Student: We have a nanobody and its target, the Fe-S cluster assembly protein IscX from Anaerolineae.

The target sequence is: MSHQPDCEPLTWEGTHALALALHEAHPQVNLDEVSLEQLRQWVLALPCFVDDPALAHEGLLMAVLREWLEIVLEEAVSR

The starting nanobody is: QVQLQESGGGLVQAGGSLRLSCVASGRLTDDDRMVWFRQAPGKERKFVAAIVGSVPVYAESVKGRFTISRDNAKNTVHLQMNSLKPEDTAVYYCHSFYRGDPDDYWGKGTQVTVSS

The predicted pose of the binder on its target:
Amino acid sequence: MSHQPDCEPLTWEGTHALALALHEAHPQVNLDEVSLEQLRQWVLALPCFVDDPALAHEGLLMAVLREWLEIVLEEAVSR
Amino acid sequence: QVQLQESGGGLVQAGGSLRLSCVASGRLTDDDRMVWFRQAPGKERKFVAAIVGSVPVYAESVKGRFTISRDNAKNTVHLQMNSLKPEDTAVYYCHSFYRGDPDDYWGKGTQVTVSS
């Protein structure tokens, strides 16, 4: 029985999981400086990302960005 | 469910100030994430400032110039904008979201125009 890799597959539909992975990779992000194209590039560079790059529509990227903002806000409240 | 109404936009010279207001139709609580975004002509909608409870968070481009505050008694969030620059020209949107809520809530926006 082979073991699964140490990372969960990341797909466009998993916007919260994408946002968590992005925040782990870029913990000091300044969200007003992140364009949707930069966001797309960062998602495609995630090691466990396994979805079709052509599916990255503006609405989907905006949903990922909103999930990321929530993580940043929650960290600010927890401090 | 929550309806949001922005006001206070207008035309102002660089270096000036404006105070935006966002009135919510429902009761605001400390768990509400009240957020200002802005969208400049031809650009993407970008984060400006947020307040959760009494904790403000600012985009770096506005830190030190803008102040967000809330008045729960009036169900209102304010954005005090000082030292305005032409780069601040945008439609400003009030936005609210809750953890676990599938719907995002947006206002209709208020235009801010900063002339040089």
């Amino acid at each position: 029985m082979s073991h699964q890799p140490d990372c969960e597959p990341l797909t466009w539909e998993g916007t919260h999981a994408l946002a968590l992975a992005l925040h782990e990779a870029h913990p000091q992000v300044n969200l007003d400086e992140v364009s949707l194209e930069q966001l797309r590039q960062w998602v495609l560079a995630l090691p466990c990302f396994v979805d079709d790059p052509a599916l990255a529509h503006e609405g989907l990227l905006m949903a990922v960005l909103r999930e990321w903002l929530e993580i940043v806000l929650e960290e600010a409240v927890s401090r | 469910q929550v309806q949001l109404q922005e006001s206070g936009g207008g035309l102002v010279q660089a270096g000036g100030s404006l105070r935006l207001s966002c009135v919510a139709s429902g009761r605001l609580t400390d768990d509400d994430r009240m957020v200002w975004f802005r969208q400049a002509p031809g650009k993407e909608r970008k984060f400006v400032a947020a307040i959760v409870g009494s904790v403000p968070v600012y985009a770096e481009s506005v830190k030190g110039r803008f102040t967000i505050s809330r008045d729960n008694a009036k169900n209102t969030v304010h954005l005090q904008m000082n030292s305005l620059k032409p780069e601040d020209t945008a439609v400003y949107y009030c936005h609210s979201f809750y953890r676990g809520d599938p719907d995002d809530y947006w206002g209709k926006g208020t235009q801010v125009t900063v002339s040089s």

Where do they meet?

Tutor: Mainly on a helical face of the target, where L69 and L73 lie among the charged R66, E70 and E74, and on a second stretch from N30 to L36. Numbering runs sequentially along each chain, with no antibody scheme. All structures and binding changes here come from prediction, not laboratory measurement.

The binder's F37, F47 and F97 rest against target L69, and its R33, A50, V52 and V57 against L73. Salt bridges link binder R33 to target E70 and E74, R99 to E74, and D104 to R66. Binder A59 and S61 meet target D32. Each design is compared with the parent sequence, meaning the best one so far.

Student: What does F97A do, in CDR3?

Tutor: It is strongly disfavored by the calculation. The phenylalanine lies against target L69 and E70, and with alanine the model finds no reliable binding mode. A methyl group probably covers too little of the leucine in this arrangement.

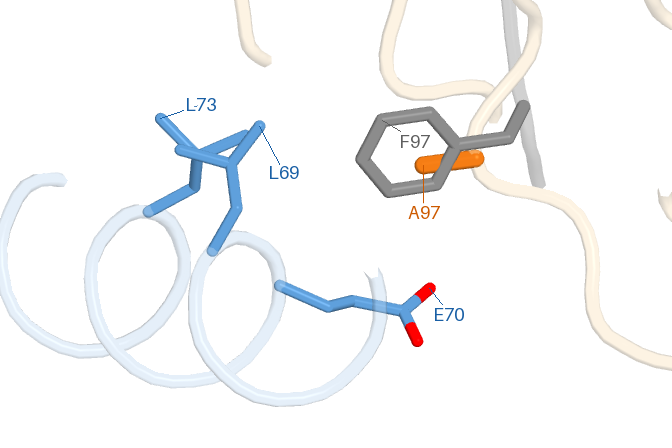
F97A beside target L69, E70 and L73, with the old side chain gray, the new one orange and target residues blue. The close-ups each come from a single predicted structure, whose polar contacts are dashed; the description keeps to bonds found in a majority of the models.

Student: And A59S, in CDR2?

Tutor: Computed binding goes down sharply. Binder A59 sits against target D32, and the serine design has no dependable pose. One added hydroxyl may be awkward in a snug spot, but the contacts do not establish that.

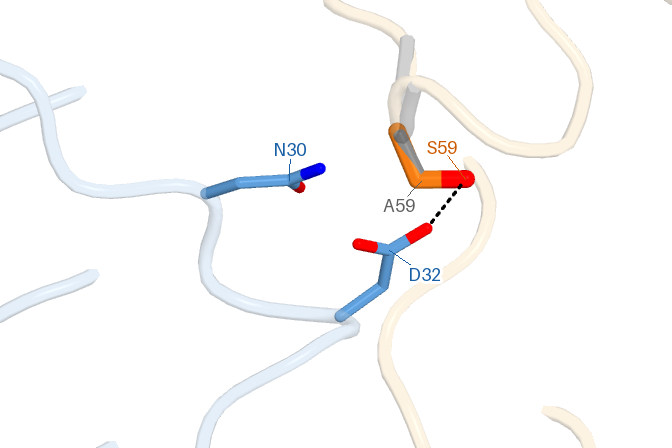
A59S with target N30 and D32.

Student: What about F97D?

Tutor: It is predicted to impair binding severely, again leaving the complex uncertain. Aspartate removes the ring from target L69 and would bring a negative charge near E70. Since alanine fares badly too, losing the ring may be enough.

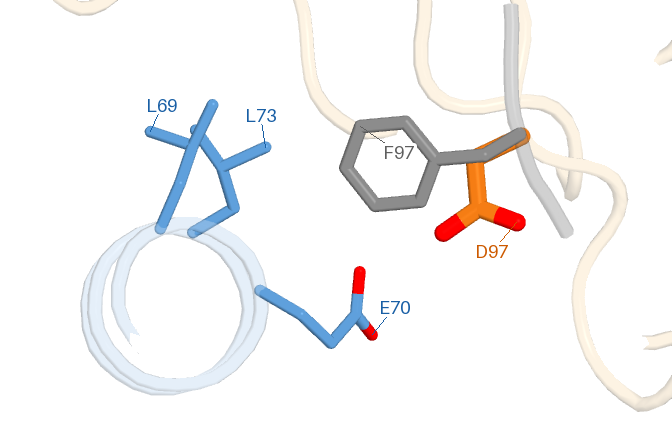
F97D laid onto the parent's pose, with target L69, E70 and L73.

Student: How does V35T fare, in CDR1?

Tutor: This design is much less likely to bind, by the model, which cannot place it with confidence. Binder V35 only grazes target L69 and L73, so its contacts explain little. Threonine has a similar shape, which suggests that polarity is unwelcome here.

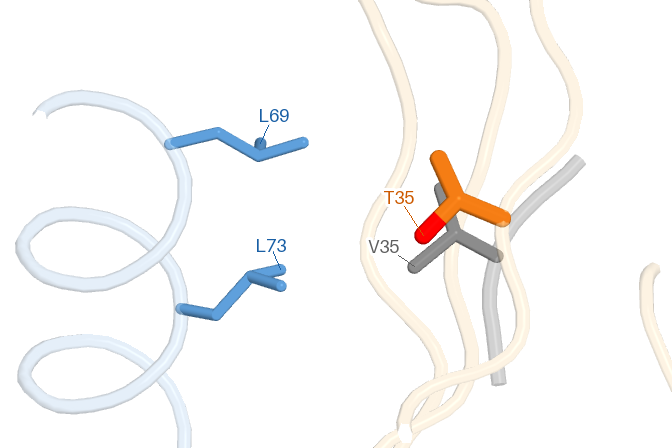
V35T with target L69 and L73.

Student: And R33L, also in CDR1?

Tutor: The modelled interface improves greatly, and this becomes the parent sequence. The arginine lay against target E70 and L73, with salt bridges to E70 and E74. Leucine instead meets L69 and R66, and the binder shifts position.

Binder F37 gains target L65, and F47 forms a backbone-to-backbone hydrogen bond with target V34. Binder E44 trades its hold on target L36 for a hydrogen bond to S35, while A50 leaves L73. I infer that a nonpolar side chain here permits a better overall fit, worth more than the salt bridges.

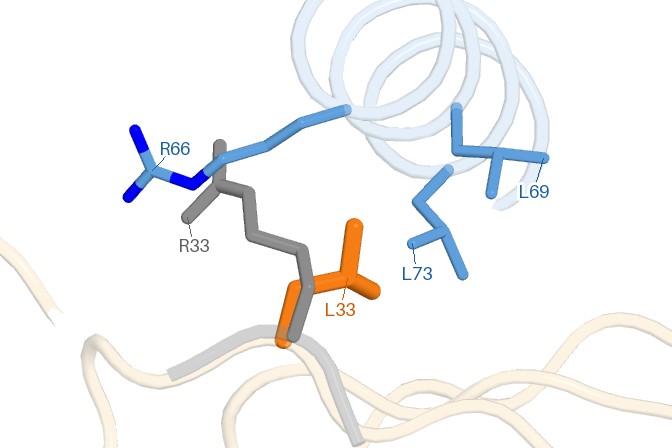
R33L with target R66, L69 and L73, the old binder laid onto the new pose.

Student: From that parent, what about L33I+F97Y?

Tutor: Computed binding goes down. Binder L33 sits against target R66 and L69, and F97 now against M62 and R66. Isoleucine only brushes R66 and E70, and tyrosine only R66. Binder V55 also loses target V77, and V57 loses L31. The packing seems looser, but neither substitution can be blamed separately.

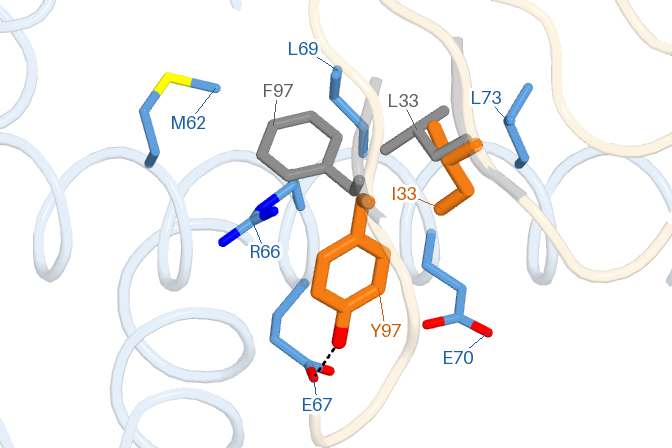
L33I+F97Y with target M62, R66, E67, L69, E70 and L73.

Student: What does V57W do, in CDR2?

Tutor: The calculation disfavors it heavily. The valine touches target L31 and L73, bridging the two parts of the site, whereas tryptophan yields no trustworthy pose. Its large ring may not fit between them.

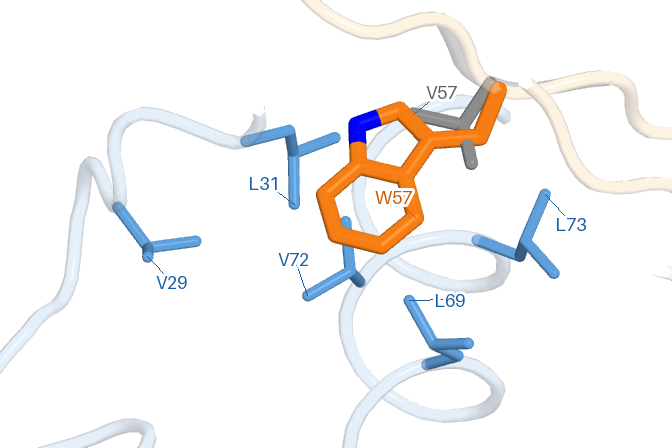
V57W laid onto the parent's pose, with target V29, L31, L69, V72 and L73.

Student: And A59Y?

Tutor: It is far less likely to bind, by the model. In this parent, binder A59 nestles against target L31 and D32, and tyrosine leaves the docking unresolved. A spot that suits a methyl group probably lacks room for a ring.

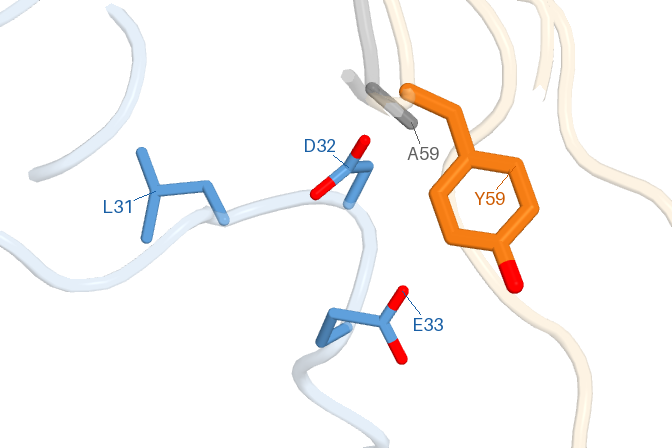
A59Y with target L31, D32 and E33.

Student: What about the binder's D31Y, in CDR1?

Tutor: Computed binding is essentially unchanged, so the parent stays. Neither aspartate nor tyrosine makes a lasting contact with the target, which is presumably why such a large chemical change counts for little.

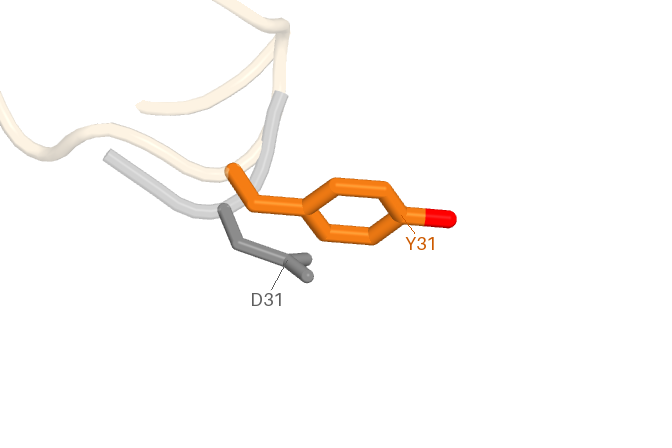
D31Y, with no target residue close enough to be drawn.

Student: How about A59V?

Tutor: The modelled interface deteriorates markedly. Valine still touches target L31 and D32, but binder V57 loses L31. The extra methyl groups may hold that loop slightly away. With serine and tyrosine also faring badly, position 59 appears to have very little spare room.

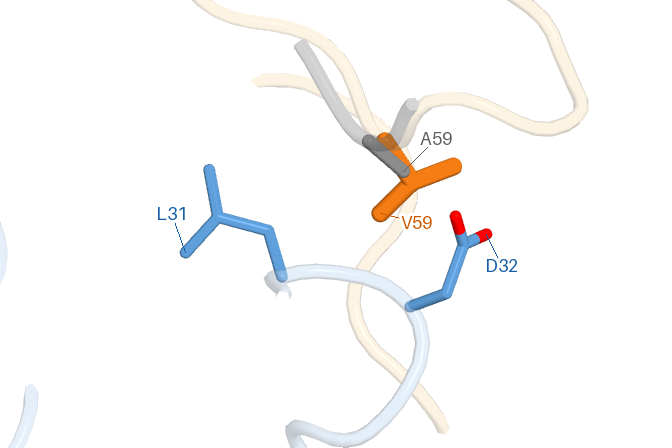
A59V with target L31 and D32.

Student: And R99L, in CDR3?

Tutor: The calculation is indifferent to it, and it is not kept. In this parent the arginine sits near target R66, a like charge, while leucine has no persistent partner. Removing a possible repulsion brings no evident gain, perhaps because flexible arginines can avoid each other.

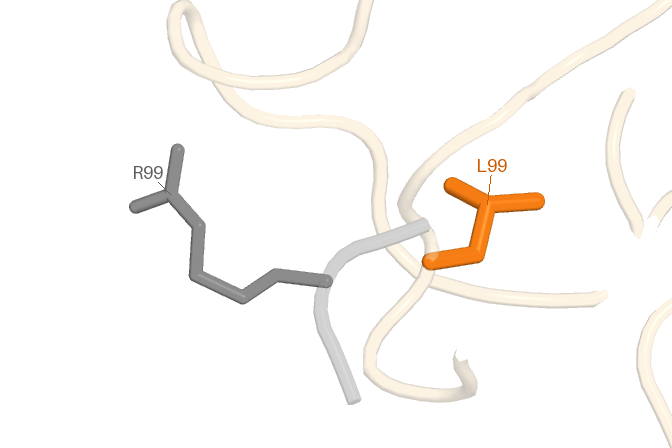
R99L with the old binder laid onto the new pose and no target residue close enough to be drawn.

Student: What happens with F97S?

Tutor: Predicted binding stays about level, and the parent is retained. Serine only skims target M62 and R66, where the ring made firm contact. Binder L33 also loses target L69, and V57 loses L31, so the contacts alone would suggest a cost. The shifted pose apparently depends less on this ring than the starting one, though the substitutions tried there were different.

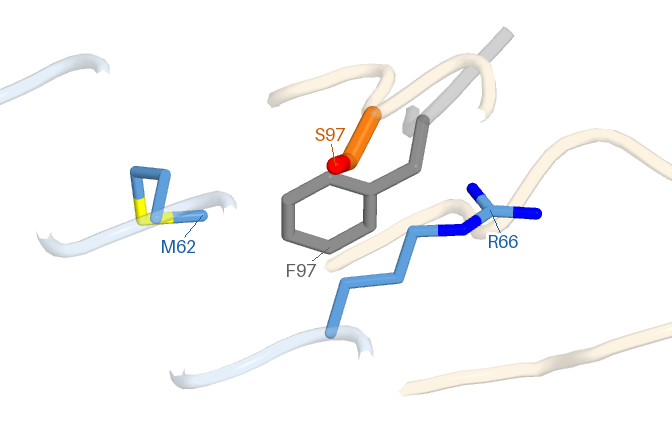
F97S with target M62 and R66.

Student: And A59V+F97V?

Tutor: The pair is predicted to impair binding greatly. Binder V59 keeps target L31 and D32, while V97 keeps M62 and makes a backbone hydrogen bond to R66. Binder D31 adds another to R66, and D104 reaches target G59, but V57 again loses L31. A59V alone causes a large drop, so it could account for this one despite the new contacts.

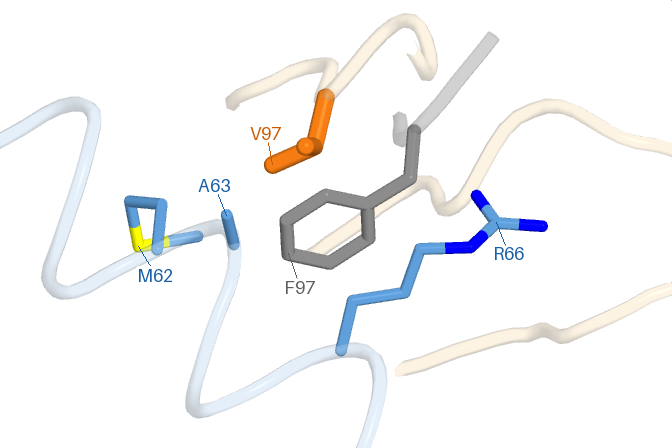
F97V with target M62, A63 and R66.

Student: What does V57E do?

Tutor: It is favored by the calculation and joins R33L in the parent sequence. Glutamate touches target L31 and L73 just as valine does, so the contacts do not explain the gain. Possibly its methylene groups lie along the leucines while the charged tip stays in water.

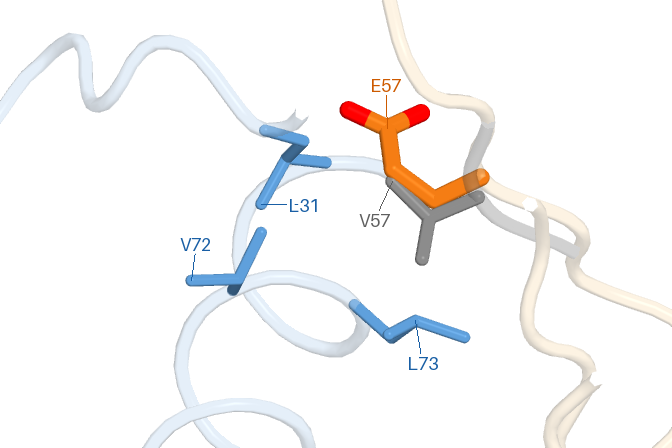
V57E with target L31, V72 and L73.

Student: And E57Q on that parent?

Tutor: The design is less likely to bind, by the model. Glutamine keeps target L73 but loses L31. Binder K46 gains a hydrogen bond to the backbone of target D32, while W106 loses one to target E58. The two side chains are nearly the same size, so the charge may matter, although no salt bridge shows why.

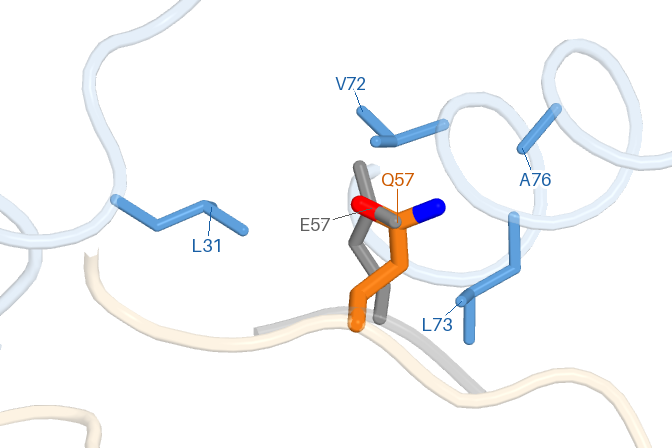
E57Q with target L31, V72, L73 and A76.

Student: What about A59Y with E57 present?

Tutor: Computed binding falls steeply. Alanine's contacts with target L31 and D32 give way to a complex the model cannot settle on. The nearby glutamate evidently makes no more room for a ring.

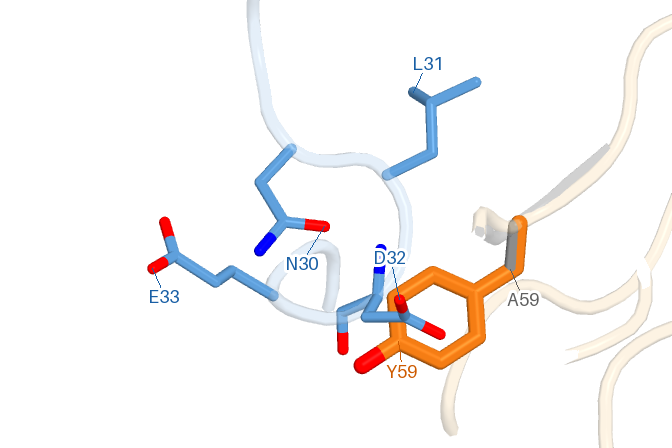
A59Y laid onto the parent's pose, with target N30, L31, D32 and E33.

Student: How does V52L+H95P fare?

Tutor: The modelled interface improves, and both substitutions enter the parent sequence. In CDR2, leucine keeps valine's contact with target L73 and also reaches E70. In CDR3, proline touches target M62, as histidine did. Binder L33 gains target E70, A50 regains L73 and Y105 meets G59, while F37 loses M62 and E57 loses L31. Longer reach at 52 or a stiffer backbone at 95 could help, but neither is tested alone.

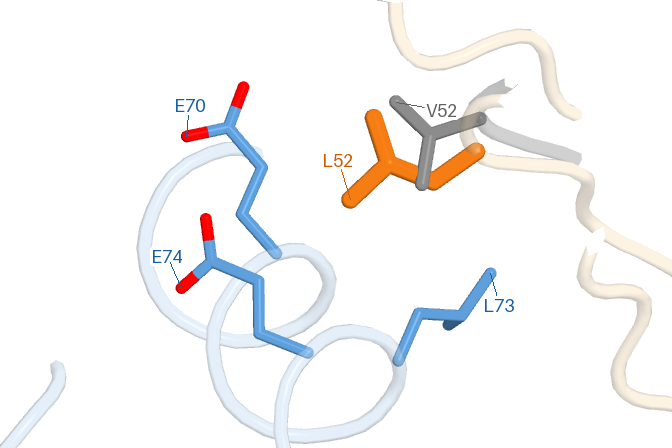
V52L with target E70, L73 and E74.

Student: And L33R+P95H, which restores two starting residues?

Tutor: It is strongly disfavored by the calculation. Position 33 leaves target R66 and L69 for L73 and the old salt bridges to E70 and E74, while position 95 moves from M62 to R66. The pose shifts: binder E44 returns to target L36 and V35 meets L69, but F47 loses L31 and V34, including the backbone hydrogen bond. This largely mirrors R33L, so I suspect the arginine, though histidine may contribute.

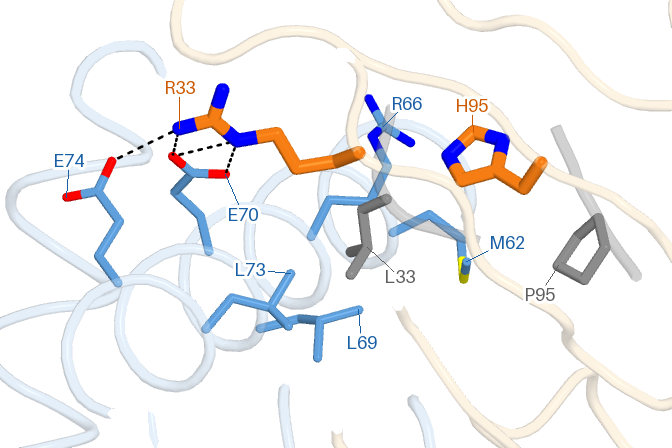
L33R+P95H with target M62, R66, L69, E70, L73 and E74.

Student: What about F97W?

Tutor: Computed binding hardly moves, and the parent stands. Phenylalanine touches target M62, L65 and R66, while tryptophan keeps only M62 and R66. The larger ring seems to be accommodated without adding anything.

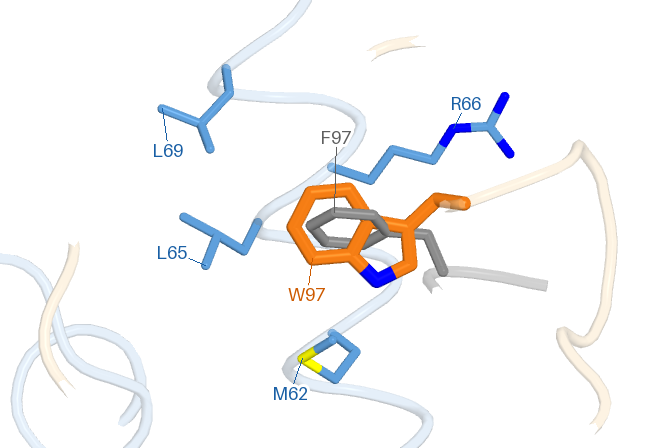
F97W with target M62, L65, R66 and L69.

Student: Which design is best overall?

Tutor: The one carrying R33L+V52L+V57E+H95P. By the model it is far more likely to bind than the starting nanobody, and its interface is predicted with confidence.

Its sequence is: QVQLQESGGGLVQAGGSLRLSCVASGRLTDDDLMVWFRQAPGKERKFVAAILGSVPEYAESVKGRFTISRDNAKNTVHLQMNSLKPEDTAVYYCPSFYRGDPDDYWGKGTQVTVSS

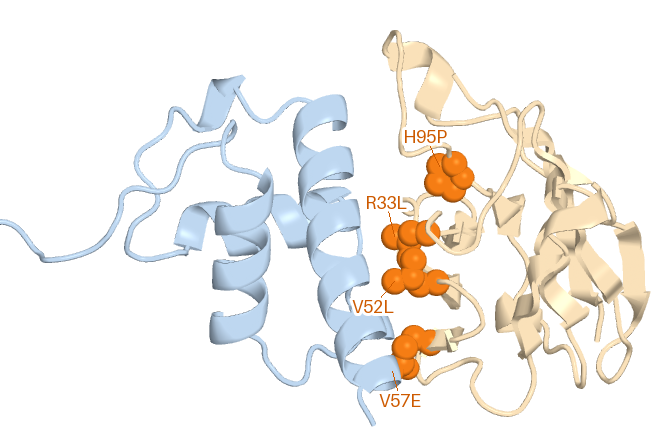
The whole final complex, with the target pale blue, the binder pale orange and the side chains that differ from the start as orange spheres.

Student: So what does this target want from a binder?

Tutor: The predictions favor largely nonpolar cover along its helical face. Leucine at binder position 33, against target R66, L69 and E70, gives the clearest gain. Binder A50, L52 and E57 gather around target L73, with V55 on V77 and F37 on L65. Binder P95, F97, Y105 and W106 cover target M62, and W106 also hydrogen bonds to E58. Glutamate is preferred at 57, and L52 and P95 are supported only as a pair.

On the other stretch, the favored pose has close packing and hydrogen bonds. Binder F47 lies against target L31, V34 and L69 and pairs with the backbone of V34. Binder E44 bonds to target S35, and E60 and S61 to D32. Beside them, position 59 wants alanine, with every larger replacement tried disfavored.

The predictions also argue against arginine at binder position 33 despite its salt bridges, against tryptophan or glutamine at 57 and, at least in the starting pose, against threonine at 35 and alanine or aspartate at 97. In the shifted pose, 97 tolerates serine or tryptophan, and the substitutions tried at 31 and 99 make little difference.